Side-chain requirements of a minibinder against a Rheinheimera toxin

The starting design was a helical minibinder of 86 residues, modelled against a toxin from Rheinheimera, of which the sequence below may be a single domain. All structures and outcomes described here came from computation, and no affinity was measured.

Target sequence: MLTLQLSEQSKEDLTVIADFTLAEFGEYQAYIYYQQLLKMFDLLCTQPLLGKDCSDIRTGVRRIVHRSHCIYYRVKGDTLLILRILSRWQDPLAKLR

Starting design: RRRRERRRLLRRMLRRMLRLIFDPETGALRHPSIPASELGAFLWERILALADYVDATGADDAEADRRFEQIERDYEAFVAAKLAAQ

Folding the sequences together gives this model.
């Protein structure tokens, strides 16, 4: 079981998502969505190969789609590192450094 | 105008929630033996109840902050109980 870690950028991504979903859908839908994201992170710690290989963007990066967002992550030793959580309509090359 | 204030409060409290769950310097889950979703569920439910309290009473930011400090203490007790039961 891998240990969960968020990048600096993904912490801000979560804040932006919470603010957006609170504004557009209300707090109970924002709660449900946020909870589902956290459950997806927990699942990836046990099954890191669930996401698709994204080596065309960056070596070692995988992605998994959850509703309106793509979770970009990689395994680093015993760590599952969440790199970004981007809208499905955003350009990942512009956001992933 | 109450909706704008509620949303501002919720945004502020959710940022504080993330700092309780994840280390602000490293990003690591502070309590790696407890699922992040369980930590989030505990805090979100109490943050929403706090927002309801503020809406119902007109509590100011200082009162809201004092009540969030109680949520923090309850969270620490919840974590301690989870760790003890492992």
């Amino acid at each position: 079981m891998l240990t969960l870690q968020l990048s600096e950028q993904s912490k801000e991504d979560l804040t932006v998502i919470a603010d957006f979903t609170l504004a557009e859908f209300g707090e109970y839908q924002a709660y449900i969505y946020y909870q589902q994201l956290l459950k997806m992170f927990d699942l990836l710690c046990t099954q890191p190969l669930l996401g698709k290989d994204c080596s065309d963007i960056r070596t070692g990066v995988r992605r998994i789609v959850h509703r309106s967002h793509c979770i970009y992550y990689r395994v680093k030793g015993d760590t599952l590192l969440i790199l970004r959580i981007l809208s499905r309509w955003q350009d990942p090359l512009a956001k992933l450094r | 105008r109450r909706r704008r204030e509620r949303r501002r409060l919720l945004r502020r409290m959710l940022r504080r929630m993330l700092r309780l769950i994840f280390d602000p310097e490293t990003g690591a889950l502070r309590h790696p033996s407890i699922p992040a979703s369980e930590l989030g569920a505990f805090l979100w439910e109490r943050i929403l109840a706090l927002a309801d309290y503020v809406d119902a009473t007109g509590a100011d930011d200082a009162e809201a902050d004092r009540r969030f400090e109680q949520i923090e203490r309850d969270y620490e007790a919840f974590v301690a109980a989870k760790l003890a039961a492992q």

The binder's first helix lay along a target helix, with R6 and R11 forming salt bridges to target E27 and D19, and L10, M17 and L18 supplying nonpolar contacts. The following loop ran beside a target strand, where G27 and L29 made backbone hydrogen bonds with target L6 and L4, and F22 rested against both leucines. In the second helix, A36, S37 and A41 formed hydrogen bonds around target Q35 and D42, while W44 lay against target A30, Y31 and Y34. Each mutant was compared with its parent sequence, the best design up to that point.

1. The edit L39Q, in the binder's second helix, raised computed binding. Neither leucine nor glutamine made steady contact with the target, so the contacts did not explain the gain, although a polar side chain may have suited a solvent-facing site. L39Q was carried forward in the parent sequence.

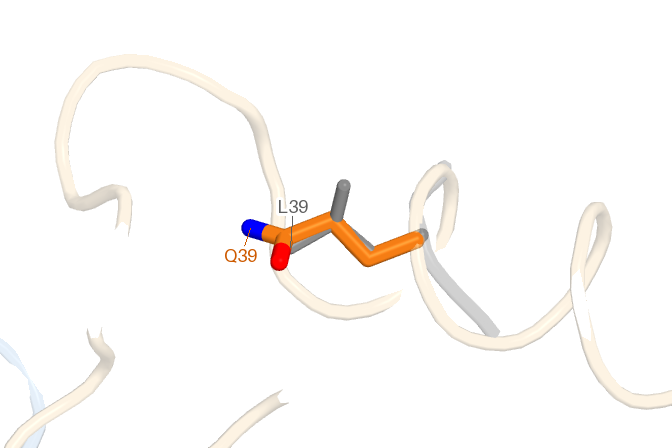
Binder edit L39Q, with the old side chain gray and the new one orange; target residues, blue in close-ups, are too distant to appear here. The close-ups each come from a single predicted structure, whose polar contacts are dashed; only those that persist from model to model count as bonds in the text.

2. With P24N in the binder's loop, predicted binding stayed about the same. The hydrogen bond to target K11 came from the backbone, and asparagine supplied it as proline had. The parent sequence kept proline.

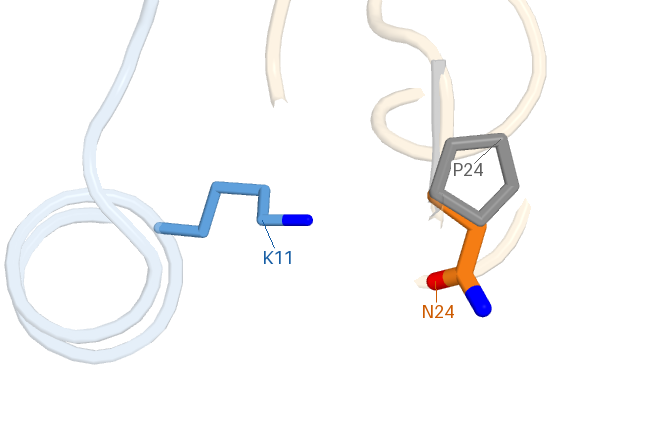
Binder edit P24N beside target K11.

3. A41R, in the second helix, made little difference to the modelled interface and was not retained. The backbone hydrogen bond to target Q35 persisted, and binder E45 gained a hydrogen bond to target Y31, but the long arginine side chain found no partner of its own on the target.

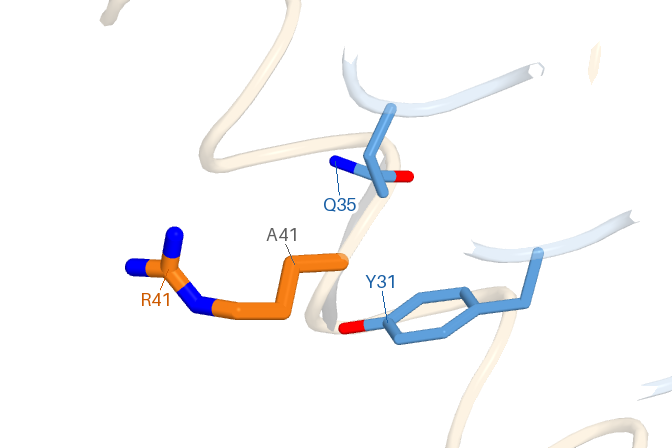
Binder edit A41R with target Y31 and Q35.

4. The mutant carrying A28T, A41Y and W44M was predicted to bind worse and was set aside. Binder T28 settled against target Q5, and Y41 against target Y31. M44 still touched target Y31 and Y34 but exchanged target A30 for Q35. A flexible methionine may have been a poor substitute for the broad indole ring, though the edits were not tested separately.

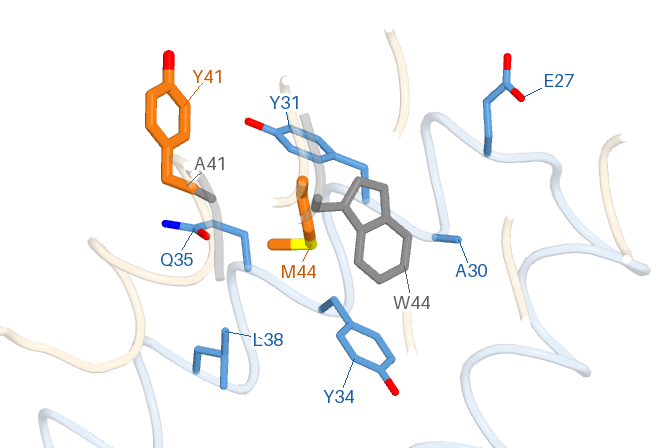
Binder edits W44M and A41Y among target A30, Y31, Y34 and Q35.

5. When L10Q, R15Q and F22N were combined, computed binding fell sharply, and the parent sequence stood. Binder Q10 replaced packing against target E27 with a hydrogen bond, Q15 lost the salt bridge to target E12, and N22 left target L4 and only grazed L6. The bond from binder P24 to target K11 also disappeared. Placing amides against nonpolar surface was a plausible cause.

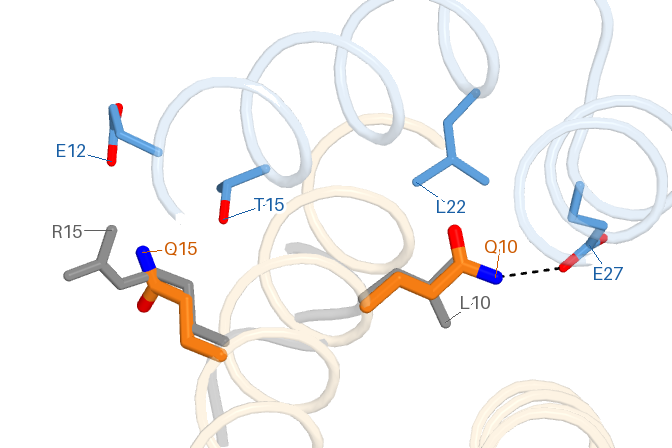
Binder edits L10Q and R15Q with target E12, T15, L22 and E27.

6. R7E, E25Q and G40L together left predicted binding essentially level and were not adopted. Binder L40 reached target Y34, Q35 and L38, E7 hydrogen-bonded to the backbone of target A23, and Q25 remained peripheral. Binder R6, R15 and M17 all lost packing, so gains on the second helix may have been offset on the first.

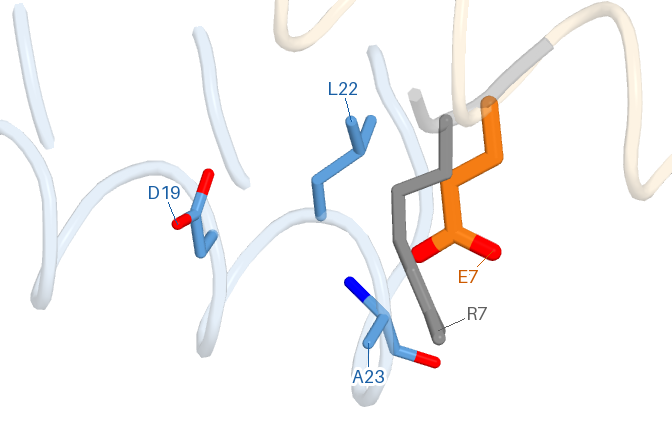
Binder edit R7E near target D19, L22 and A23.

7. After R11K, M17Y and F22W, the modelled interface deteriorated, and the edits were dropped. Binder K11 and Y17 kept their contacts with target D19 and Y34, while W22 extended beyond target L4 and L6 to L14 and F41. Binder W44, however, lost contact with target Y34. The larger aromatics may have disturbed neighbouring packing even as they touched more of the target.

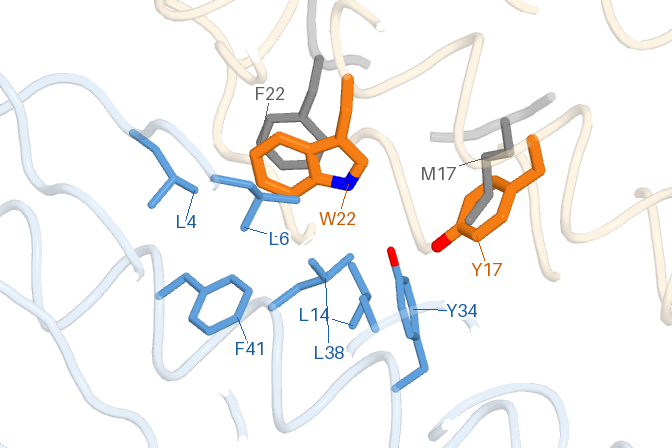
Binder edits F22W and M17Y with target L4, L6, L14, Y34 and F41.

8. The combination of L10V, F22I and S37T was predicted to bind far worse and was discarded. Binder V10 no longer reached target E27, I22 lost target L4, and T37 lost its hydrogen bonds to target D42. Backbone bonds from binder L29, A36 and A41 vanished too. All three new side chains branch close to the backbone, which may have hindered the close approach those bonds required.

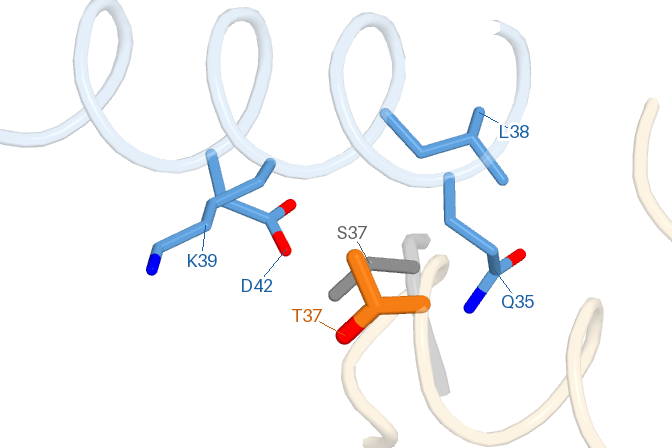
Binder edit S37T with target Q35, L38, K39 and D42.

9. R6H, R7Y and P24L produced no appreciable change in computed binding, so the parent sequence remained. Binder H6 made a hydrogen bond to target E27 in place of the salt bridge, Y7 kept target L22 but not A23, and L24 preserved the backbone bond to target K11. Neither arginine appeared essential in this setting.

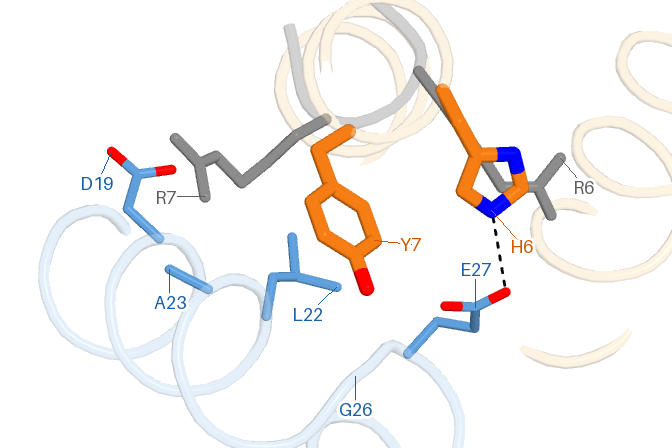
Binder edits R7Y and R6H near target L22, A23 and E27.

10. With R15H, P32Y and S37H, the mutant was predicted to bind about as well as the parent sequence, which it did not replace. Binder H15 stayed against target T15 without the salt bridge to target E12, and Y32 met target T3. Despite its size, H37 reproduced serine's hydrogen bonds to target Q35 and D42, suggesting that these bonds mattered more than a small side chain.

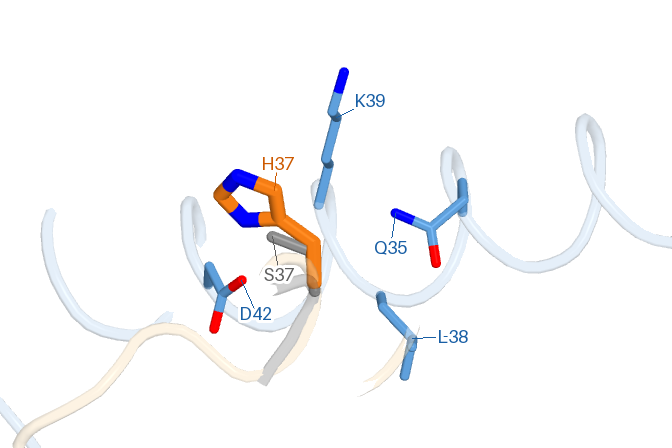
Binder edit S37H with target Q35, L38, K39 and D42.

11. The loop edit L29Q left the modelled interface much as it was and was not kept. Glutamine maintained both the backbone pairing and the packing with target L4, its methylene groups presumably standing in for part of the leucine.

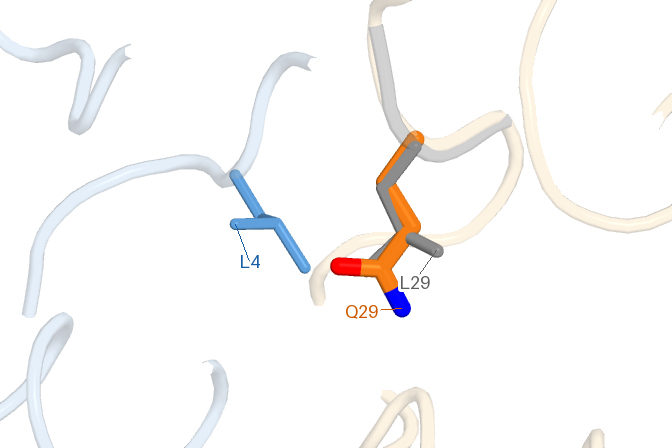
Binder edit L29Q against target L4.

12. G27D, A36R and L48Y sent computed binding steeply down and were rejected. Binder D27 kept its backbone bond to target L6 and formed a salt bridge with target K11, but it lay near the like-charged target E8, and binder P24 lost its bond to that lysine. R36 traded a backbone bond to target D42 for a salt bridge, and Y48 bonded to the backbone of target E27. Crowding or repulsion at the loop may have outweighed these new polar contacts.

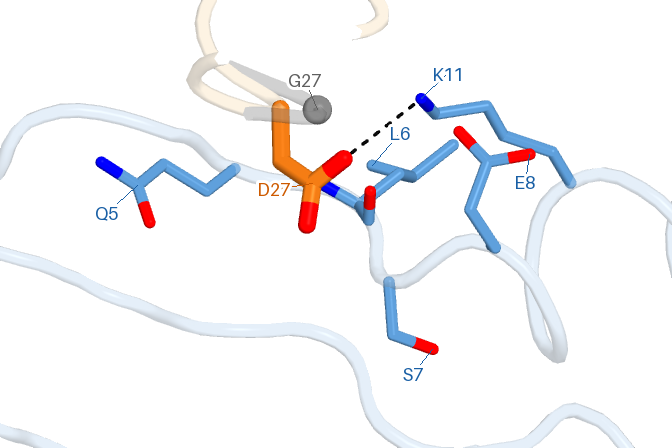
Binder edit G27D with target L6, S7, E8 and K11.

13. Under G27M, S37N and W44V, the modelled interface deteriorated severely, and none was retained. Binder M27 pressed against target L6 and K11, and the P24 backbone bond was again lost, hinting that even an uncharged side chain here could intrude. N37 lost the backbone bond to target Q35, while the small V44 kept target Y31 but gave up A30 and Y34. Any of these changes could have contributed.

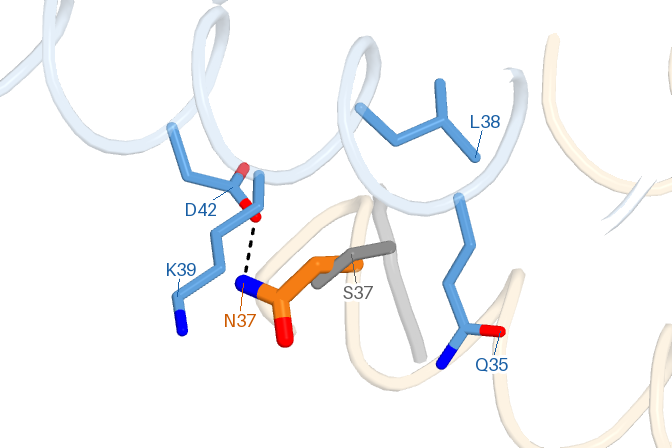
Binder edit S37N with target Q35, L38, K39 and D42.

14. The mutant with R15P, F22Y and G27D was predicted to bind much worse and was abandoned. It could not be placed reliably on the target, so no contacts could be interpreted. On general grounds, proline may have disrupted the first helix, and the loss of glycine may have strained the loop.

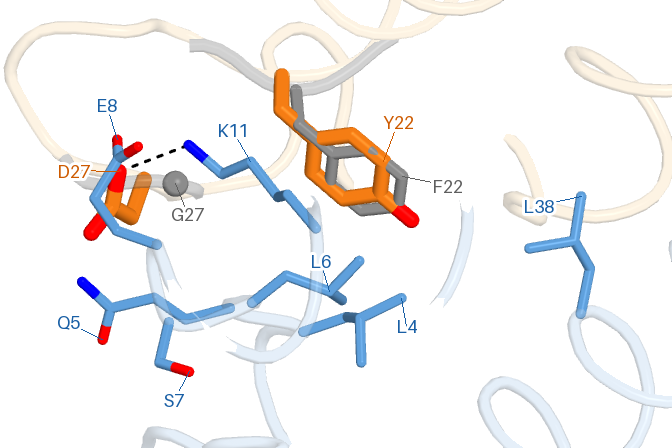
Binder edits G27D and F22Y with target L4, L6, E8 and K11.

15. A28L, T57V and F78W raised computed binding, and all three entered the parent sequence. Binder L28 lay against target Q5, which alanine had only brushed. V57 and W78, in the second and third helices, had no steady target contact but might have altered the binder's own packing. The gain could not be assigned to one edit, particularly as T28 had also reached target Q5 in the unfavourable mutant 4.

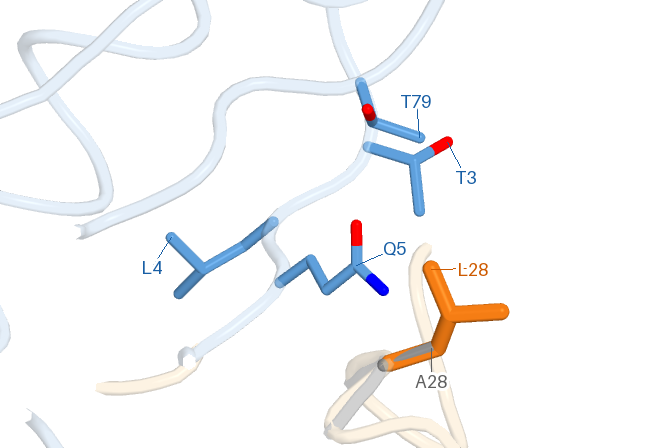
Binder edit A28L with target T3, L4, Q5 and T79.

16. Introducing R3M, L18Q and F22Y scarcely moved predicted binding, and the parent sequence was unchanged. Binder M3 stayed clear of the target. Q18 exchanged packing against target L14 for hydrogen bonds to target T15 and the target K11 backbone, perhaps compensating for its polarity. Y22 kept an aromatic ring against target L4 and L6 and also touched target K11.

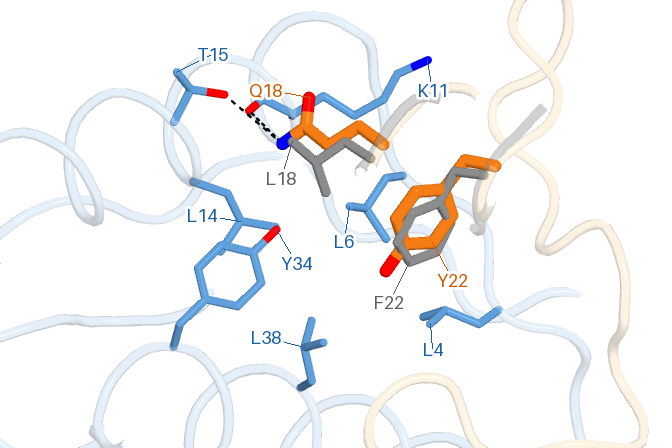
Binder edits L18Q and F22Y with target L4, L6, K11, L14 and T15.

17. H31Y was neutral for computed binding and was not carried forward. Neither ring made lasting contact with the target from this position in the binder's loop, consistent with the lack of effect.

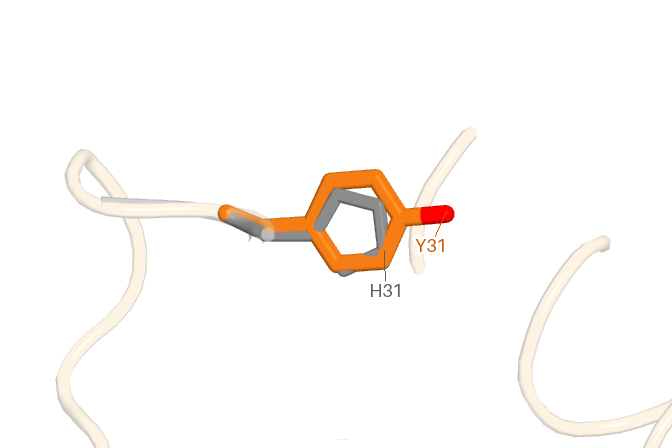
Binder edit H31Y, with no target residue near enough to be drawn.

18. After M17A, the design was predicted to bind about equally well. Shortening this first-helix side chain removed its contact with target Y34, which suggested that the contact had contributed little. The parent sequence retained methionine.

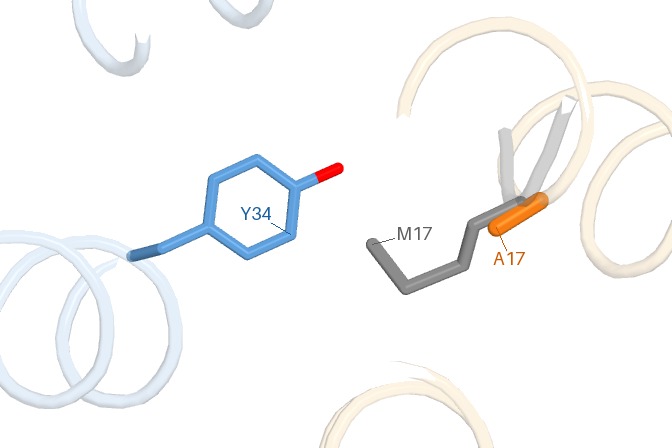
Binder edit M17A beside target Y34.

19. With R6F, R15I and F22Y, computed binding dropped heavily, and the mutant was discarded. Binder F6 and I15 still touched target E27 and T15, but the salt bridges to target E27 and E12 were gone, and binder D52 came close to the like-charged target E27. Y22 kept its packing against target L4 and L6. Because tyrosine and the loss of either bridge had been tolerated in other mutants, losing both bridges together was a possible, though unproven, explanation.

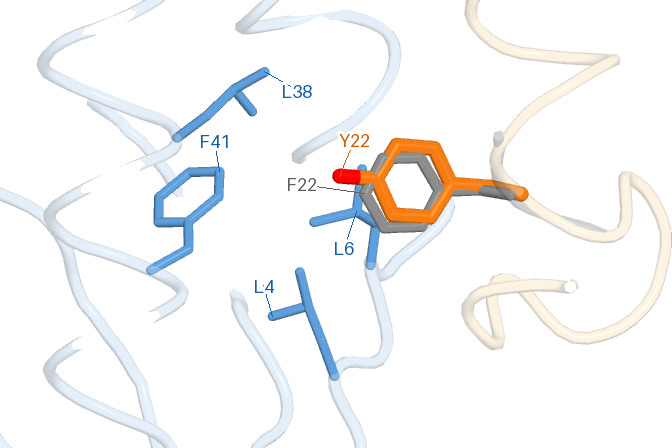
Binder edit F22Y with target L4, L6, L38 and F41.

The best design overall was mutant 15, which carried A28L, L39Q, T57V and F78W. It was predicted to bind far better than the starting design, and its interface was modelled with confidence.

Final design: RRRRERRRLLRRMLRRMLRLIFDPETGLLRHPSIPASEQGAFLWERILALADYVDAVGADDAEADRRFEQIERDYEAWVAAKLAAQ

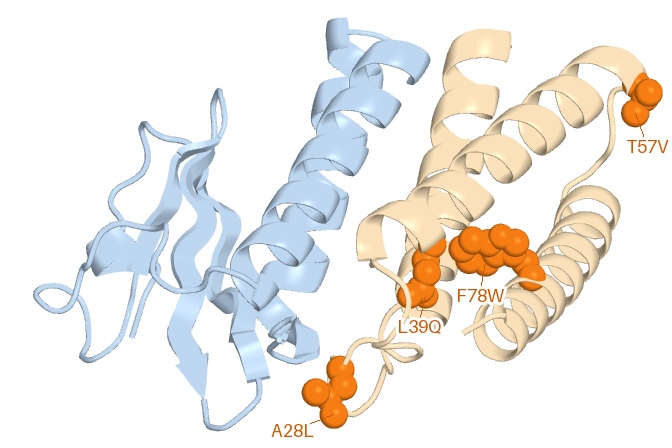
The final complex, with the target pale blue, the binder pale orange and side chains that differ from the start shown as orange spheres.

Against this target, the predictions favoured a binder loop paired by its backbone with the strand at target L4 and L6. That loop did best with glycine at position 27, phenylalanine at 22 (tyrosine was tolerated in one context) and possibly leucine at 28. Every mutant that replaced G27, or put asparagine, isoleucine or tryptophan at 22, fared worse, although each carried other edits. Binder positions 24 and 29, which bonded through their backbones, were more permissive.

On the binder's helices, the predictions favoured a broad aromatic, W44, against target A30, Y31 and Y34, and serine or histidine at 37 to maintain hydrogen bonds with target Q35 and D42. They also supported keeping L10 against target L22 and E27, and a positive charge at position 6 or 15, facing target E27 or E12. The changes to avoid, as inferred from combined edits, were shrinking W44, replacing L10 with glutamine or valine, placing threonine or asparagine at 37, and removing both of those arginines. Extra contacts alone did not ensure a gain: computed binding rose only when the central contacts were preserved and the edits fell at the edge of the interface or outside it.